# Side-chain swaps in a minibinder against an Actinomycetes ester cyclase

The target was an ester cyclase from Actinomycetes, or possibly one domain of it. Its site consisted mostly of β-strands bearing aromatic and aliphatic side chains, with several acidic residues in the adjoining loops.

Target sequence: MQKHDVDAVPDLRWEVKELLFDRDRIAVRAINYGTPVKEWLGVPPSGASFEIVEYAIYKVSDGRFVQMTALHDSAEMLRQLTAAR

Starting binder, 86 residues: MSMEEMIQVLKDILKKHDPELLELLKKNKSGAVGKFIENVNDRKVQRELLRKIPASQRHLPIMVIAGAVAEIPHEGAEEAAAEAAN

In silico complex, binder last:
């Protein structure tokens, strides 16, 4: 195995809940799930699992992204992953 | 890996998983968005995508998914200019 990263969240998955189009914009609401076994996004493993909503909004012009905005709360991620103490 | 490269990886996976999906989206066919959601929520698709992107970028799939849809021309998008006055 070359310099292959070990998967920090082996059970990582998501559920897209909404996908909306409005002219030149696309909006997505999804939930991300996982149980880190190594450091994930700066958060050490604790055996706890995360369930984190993510919103993304894109603006497209001439078939290309001209604006990409995503929201996920890393403080909430930390809180969920440390709640089990 | 660039966002554009990750988007292409997902589109290739979706073509393999559901060969007609991207054309249905392109033509804005009824039910195509629902099928797209089912495909990107399918665990086989998710596992294949995650295997093909670097570990440091595995927090990006939702943006990749949105990007894959944004790159598909929507035939109805150009007719909306008349409604901008609301």

Binder helices 3 and 4 lay against target W14, V16 and their neighbors, while helix 5 reached across to target I26, V28 and Y58. Every structure and outcome here reflects a computer prediction, and none was measured in a lab. Each mutant was made from, and compared with, the best design so far, called the template.

## L49F and V69F

For predicted binding, L49F with V69F was neutral. In binder helix 4, L49 had rested on target W14, which phenylalanine only grazed. In helix 5, F69 kept valine's contacts with target F21 and I26 and added L19. A loss and a gain may have cancelled, or neither may have mattered. The starting design remained the template.

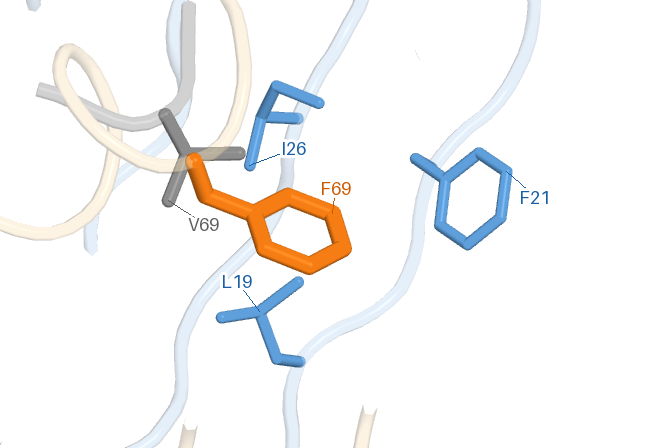
V69F beside target L19, F21 and I26, with the old side chain gray, the new one orange and target residues blue. Only one of the repeated predictions is pictured each time, with dashes for its possible hydrogen bonds; the text follows the consensus of the predictions, so the two can differ.

## L50I

Modelled engagement of the target by the L50I mutant was essentially unchanged. Leucine and isoleucine both sat against target L12 and W14 from helix 4, so this hydrophobic contact apparently tolerated either branching pattern. The swap was not kept.

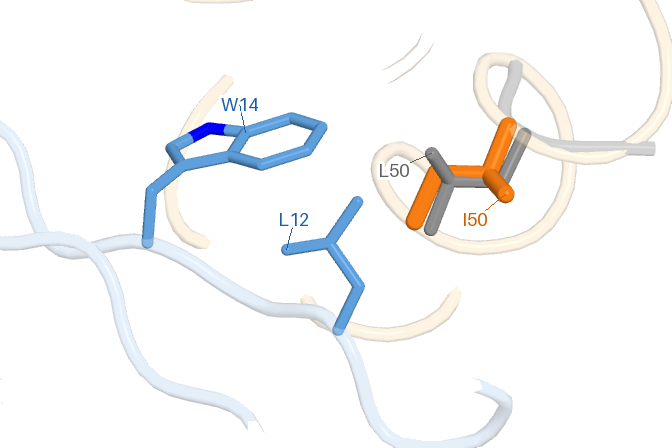
L50I next to target L12 and W14.

## A66L and A81L

Edited by A66L and A81L, both in helix 5, the binder was expected to bind about as strongly. L66 retained alanine's contact with target Y58 and extended to V28. Binder position 81 went from having no lasting contact to brushing target D22. The extra nonpolar bulk brought no evident net benefit, and neither swap was kept.

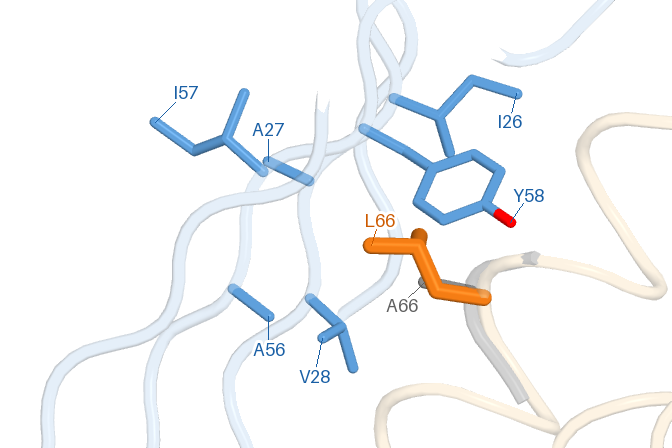
A66L among target residues including I26, V28, A56 and Y58.

## K29P

Honestly, the K29P mutant looked like an improvement in predicted binding. The lysine, in helix 3, had made no lasting contact with the target, whereas proline settled against target F21. Binder A66 also picked up target F65, and binder H74 reached target R23.

Proline's compact, nonpolar ring is a good partner for an aromatic face, and its restricted backbone may have helped position the helix. This mutant became the template.

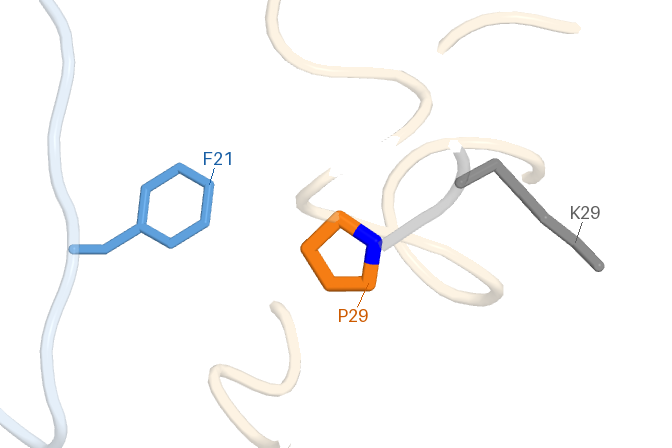
K29P beside target F21, with the old binder laid onto the new pose.

## V69W

Following V69W, computed binding was reduced. In this template, valine lay against target L19 and I26. Tryptophan kept both and added F21, but binder H74, farther along helix 5, lost target R23.

The large indole may have nudged the helix out of place, so that touching more of the hydrophobic patch came at a cost elsewhere. Valine stayed.

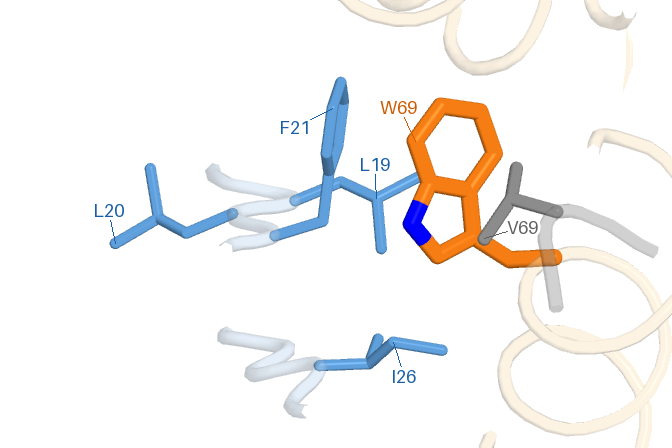
V69W with target L19, L20, F21 and I26.

## M63H

With M63H, the complex was predicted to form more readily. Methionine in helix 5 had leaned on target Y58, F65 and M68. Histidine gave up F65, stayed against the other two and formed a hydrogen bond to Y58. Elsewhere, binder A55 met target D5 and binder I65 met target V16.

An imidazole offers both a flat surface and hydrogen-bonding nitrogens, which plausibly suited a spot beside a tyrosine. The template now carried K29P and M63H.

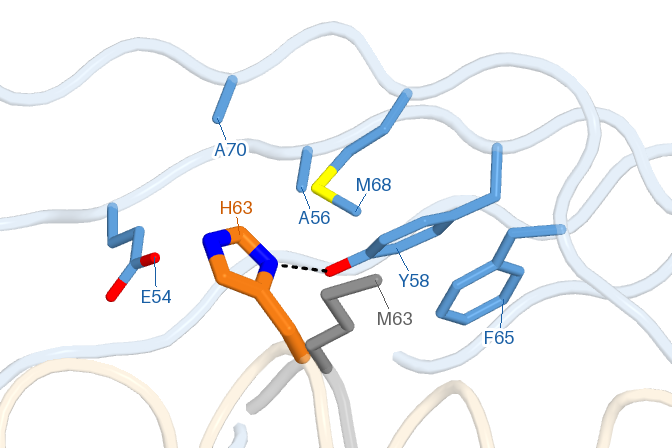
M63H among target residues including Y58, F65 and M68.

## Q46Y and H59M

For predicted binding, Q46Y with H59M was severely detrimental. Q46 in helix 4 had lain against target R13 and W14 and hydrogen-bonded to the W14 backbone. H59 in helix 5 had touched target W40 and L41. The mutant could not be placed reliably on the target, so its contacts were unknown.

Losing the glutamine amide's bond to the strand is a plausible cause, but neither swap was tried alone, and either or both could have been responsible. Both were dropped.

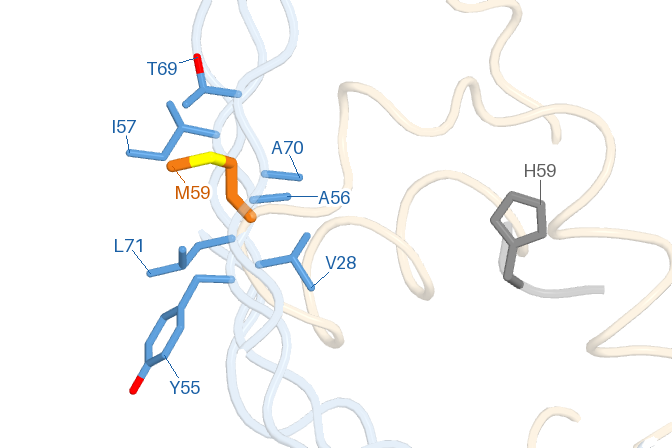
H59M with target residues including V28, Y55, A56 and A70, the mutant laid onto the earlier design's pose.

## N41Y

Modelled engagement of the target by the N41Y mutant fell sharply. The asparagine in helix 3 had nestled against target E15 and V16 and hydrogen-bonded to the V16 backbone. With tyrosine, no trustworthy bound arrangement emerged.

A short amide can bond to a strand at close range, whereas tyrosine holds its hydroxyl at the far end of a bulky ring. The swap probably broke that bond and may also have crowded the strand. N41 stayed.

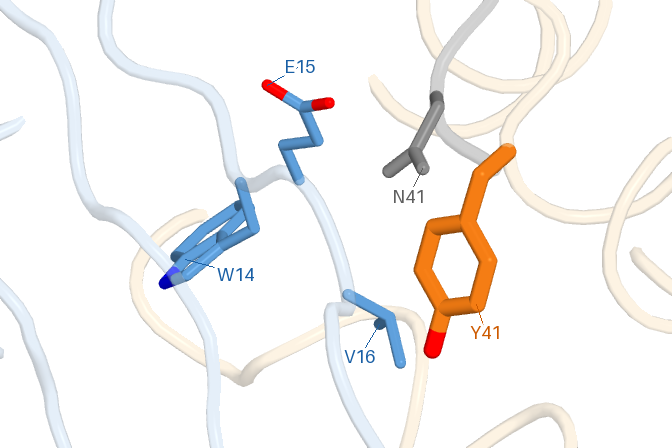
N41Y beside target W14, E15 and V16.

## V40A

Edited by V40A, the binder was expected to bind about as strongly. This helix 3 position lost its side-chain contact with target V16 but kept its backbone hydrogen bond to target W14. Binder A55 and A66 also let go of target D5 and F65, respectively.

A backbone bond needs no particular side chain, which may explain the tolerance. The template was unchanged.

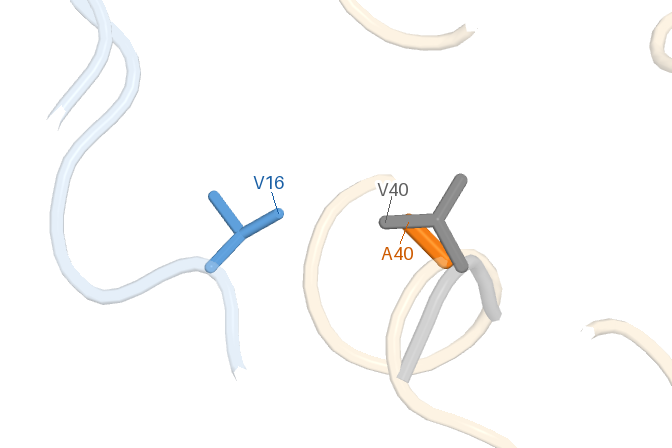
V40A next to target V16.

## A66N

The A66N mutant looked like a step backward in the prediction. Alanine had sat against target Y58 and F65, while asparagine touched target I26, V28 and Y58. Its helix 5 neighbors changed partners too: binder A70 gained target F65, but binder I65 lost target V16 and binder V69 lost target L19.

Leucine had been tolerated here in an earlier double mutant, so size alone was an unlikely explanation. More likely, a polar amide was costly to bury among largely nonpolar side chains. Alanine was retained.

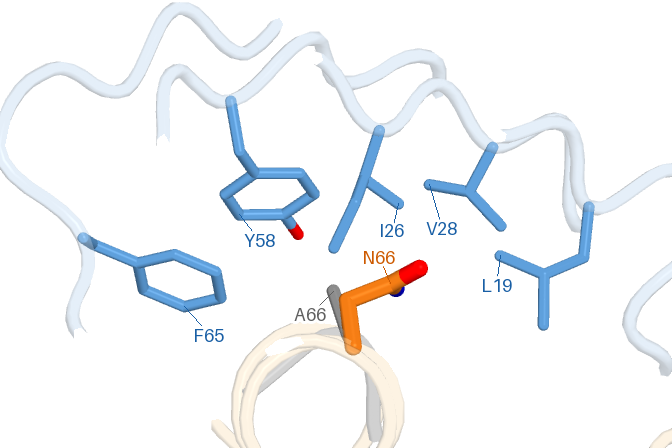
A66N among target L19, I26, V28, Y58 and F65.

## E4W

Following E4W, computed binding was essentially unaltered. The glutamate in helix 1 had formed a salt bridge with target R64, and tryptophan found no regular partner. That ion pair apparently contributed little, as is common when water competes for the charges. The swap was left out.

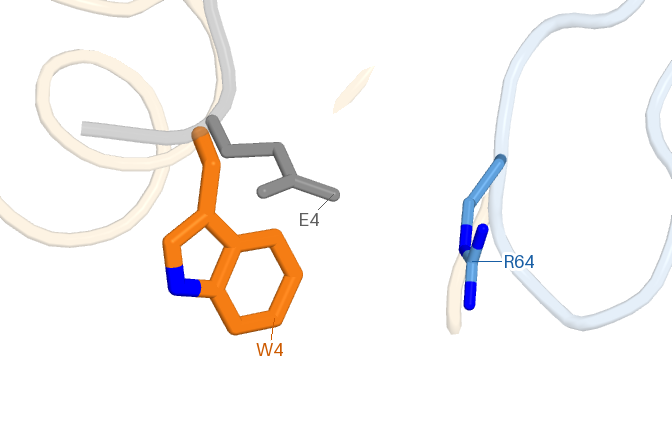
E4W near target R64.

## P73L and A77G

With P73L and A77G, the complex was predicted to form more readily. P73 in helix 5 had made no persistent contact, but leucine reached target F21. Binder position 77 had no regular partner before or after. Binder H74 gained target G63, while binder A55, H59 and I65 lost target D5, W40 and V16, respectively.

Leucine may have helped by covering the aromatic ring, and removing a proline while adding a glycine could have changed how the helix bent. Neither swap was tried alone, so the credit belonged to the pair. Both joined the template.

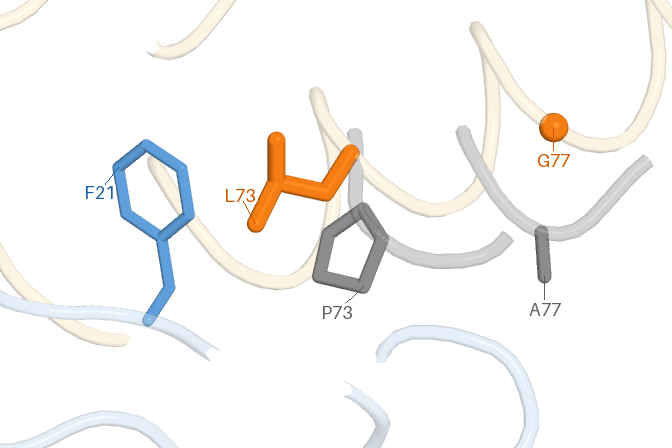
P73L and A77G with target F21, the old binder laid onto the new pose.

## H74K

For predicted binding, H74K was neutral. Histidine in helix 5 had rested on target loop residues D62 and G63. Lysine did the same and added a salt bridge to D62. The cost of desolvating the charges and restraining a flexible side chain may have offset the attraction. Histidine stayed.

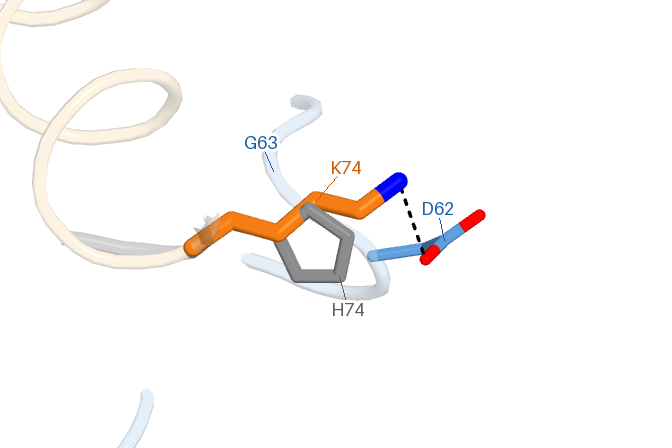
H74K beside target D62 and G63.

## A55H

Modelled engagement of the target by the A55H mutant held steady. Alanine, in a binder loop, had only skimmed target D5. Histidine lay along target D5, V6 and D7, with a backbone hydrogen bond to D5. The contacts did not explain why this brought no gain, and the swap was not kept.

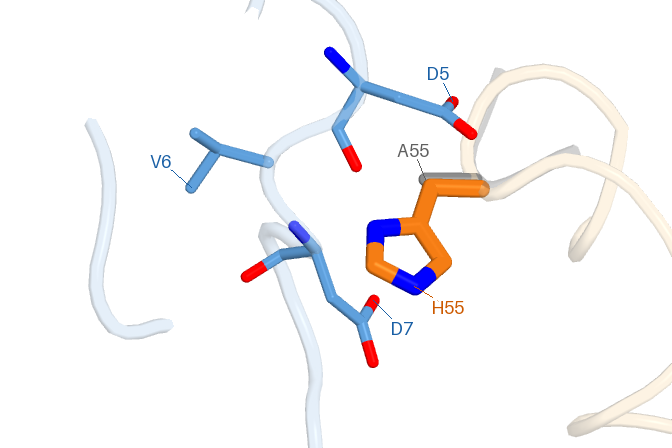
A55H alongside target D5, V6 and D7.

## V69F

Edited by V69F alone, the binder was expected to bind about as strongly. Phenylalanine added target F21 to valine's contacts with L19 and I26. Tryptophan had touched the same residues on an earlier template and fared worse, which suggested room for a phenyl ring but not comfortably for an indole. The template kept valine.

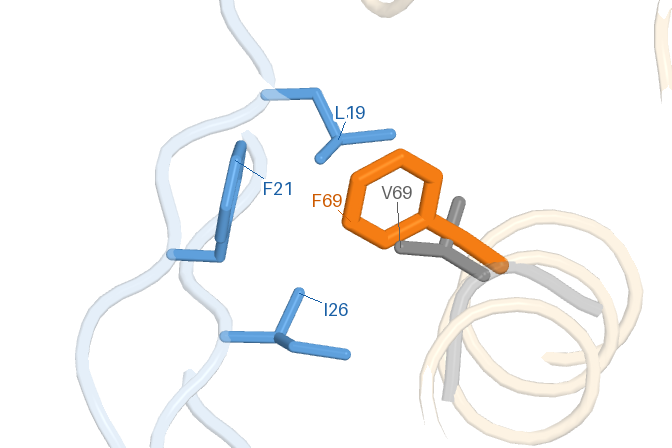
V69F with target L19, F21 and I26.

## A55L

Honestly, the A55L mutant looked like a wash in predicted binding. Where alanine had just brushed target D5, leucine spread over D5, V6 and D7. As with histidine, covering this target loop earned nothing, perhaps because contacts between loops are often mobile. Alanine stayed.

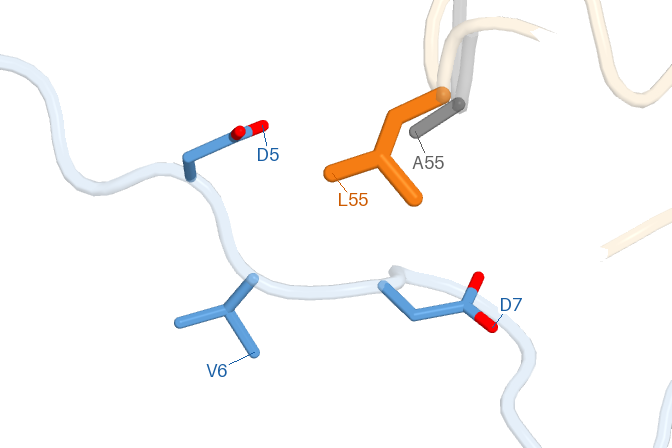
A55L next to target D5, V6 and D7.

## H74N

Following H74N, computed binding was about the same. Asparagine took over histidine's contacts with target D62 and G63, so this helix 5 position apparently did not need a ring. The template was unchanged.

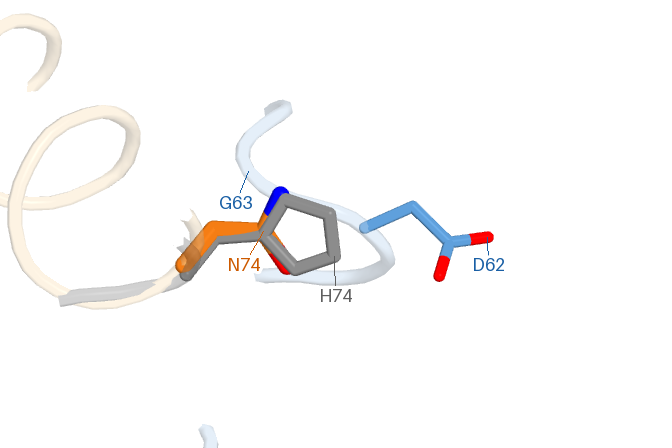
H74N near target D62 and G63.

## The final design

The best design carried K29P, M63H, P73L and A77G. It ranked far above the start in predicted binding, and its interface was modelled with confidence.

Final sequence: MSMEEMIQVLKDILKKHDPELLELLKKNPSGAVGKFIENVNDRKVQRELLRKIPASQRHLPIHVIAGAVAEILHEGGEEAAAEAAN

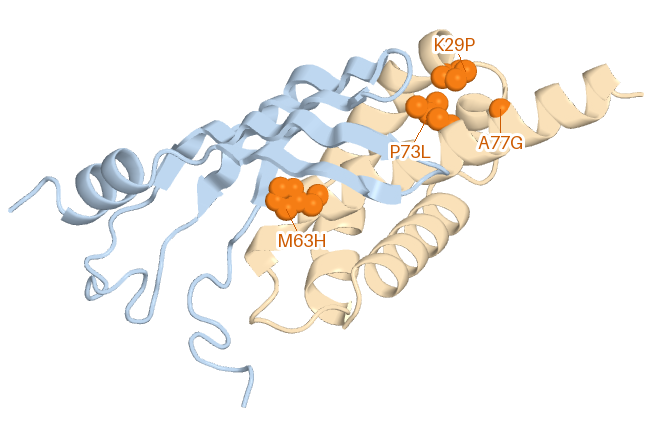
The whole final complex, with the target pale blue, the binder pale orange and side chains that differ from the start as orange spheres.

## What this target wants from a binder

The predictions favored a broad hydrophobic face with a few well-placed hydrogen bonds. Binder L49, L50, P61, I62 and I65 gathered around target W14, and binder V33, F36, I37 and V69 covered target L19. Target F21 was met by nonpolar side chains at binder positions 29, 33 and 73, with proline favored at 29 and leucine at 73 favored in combination with G77.

Among polar contacts, the predictions favored histidine at binder position 63, bonded to target Y58, and asparagine at 41, bonded to the target V16 backbone. Binder Q46 made a similar bond to target W14 and looked worth preserving, although it was only changed together with H59.

The swaps to avoid were N41Y and the Q46Y and H59M pair above all, followed by tryptophan at binder position 69 and polar asparagine at 66. Salt bridges from binder positions 4 and 74, and extra loop contact from 55, made little predicted difference.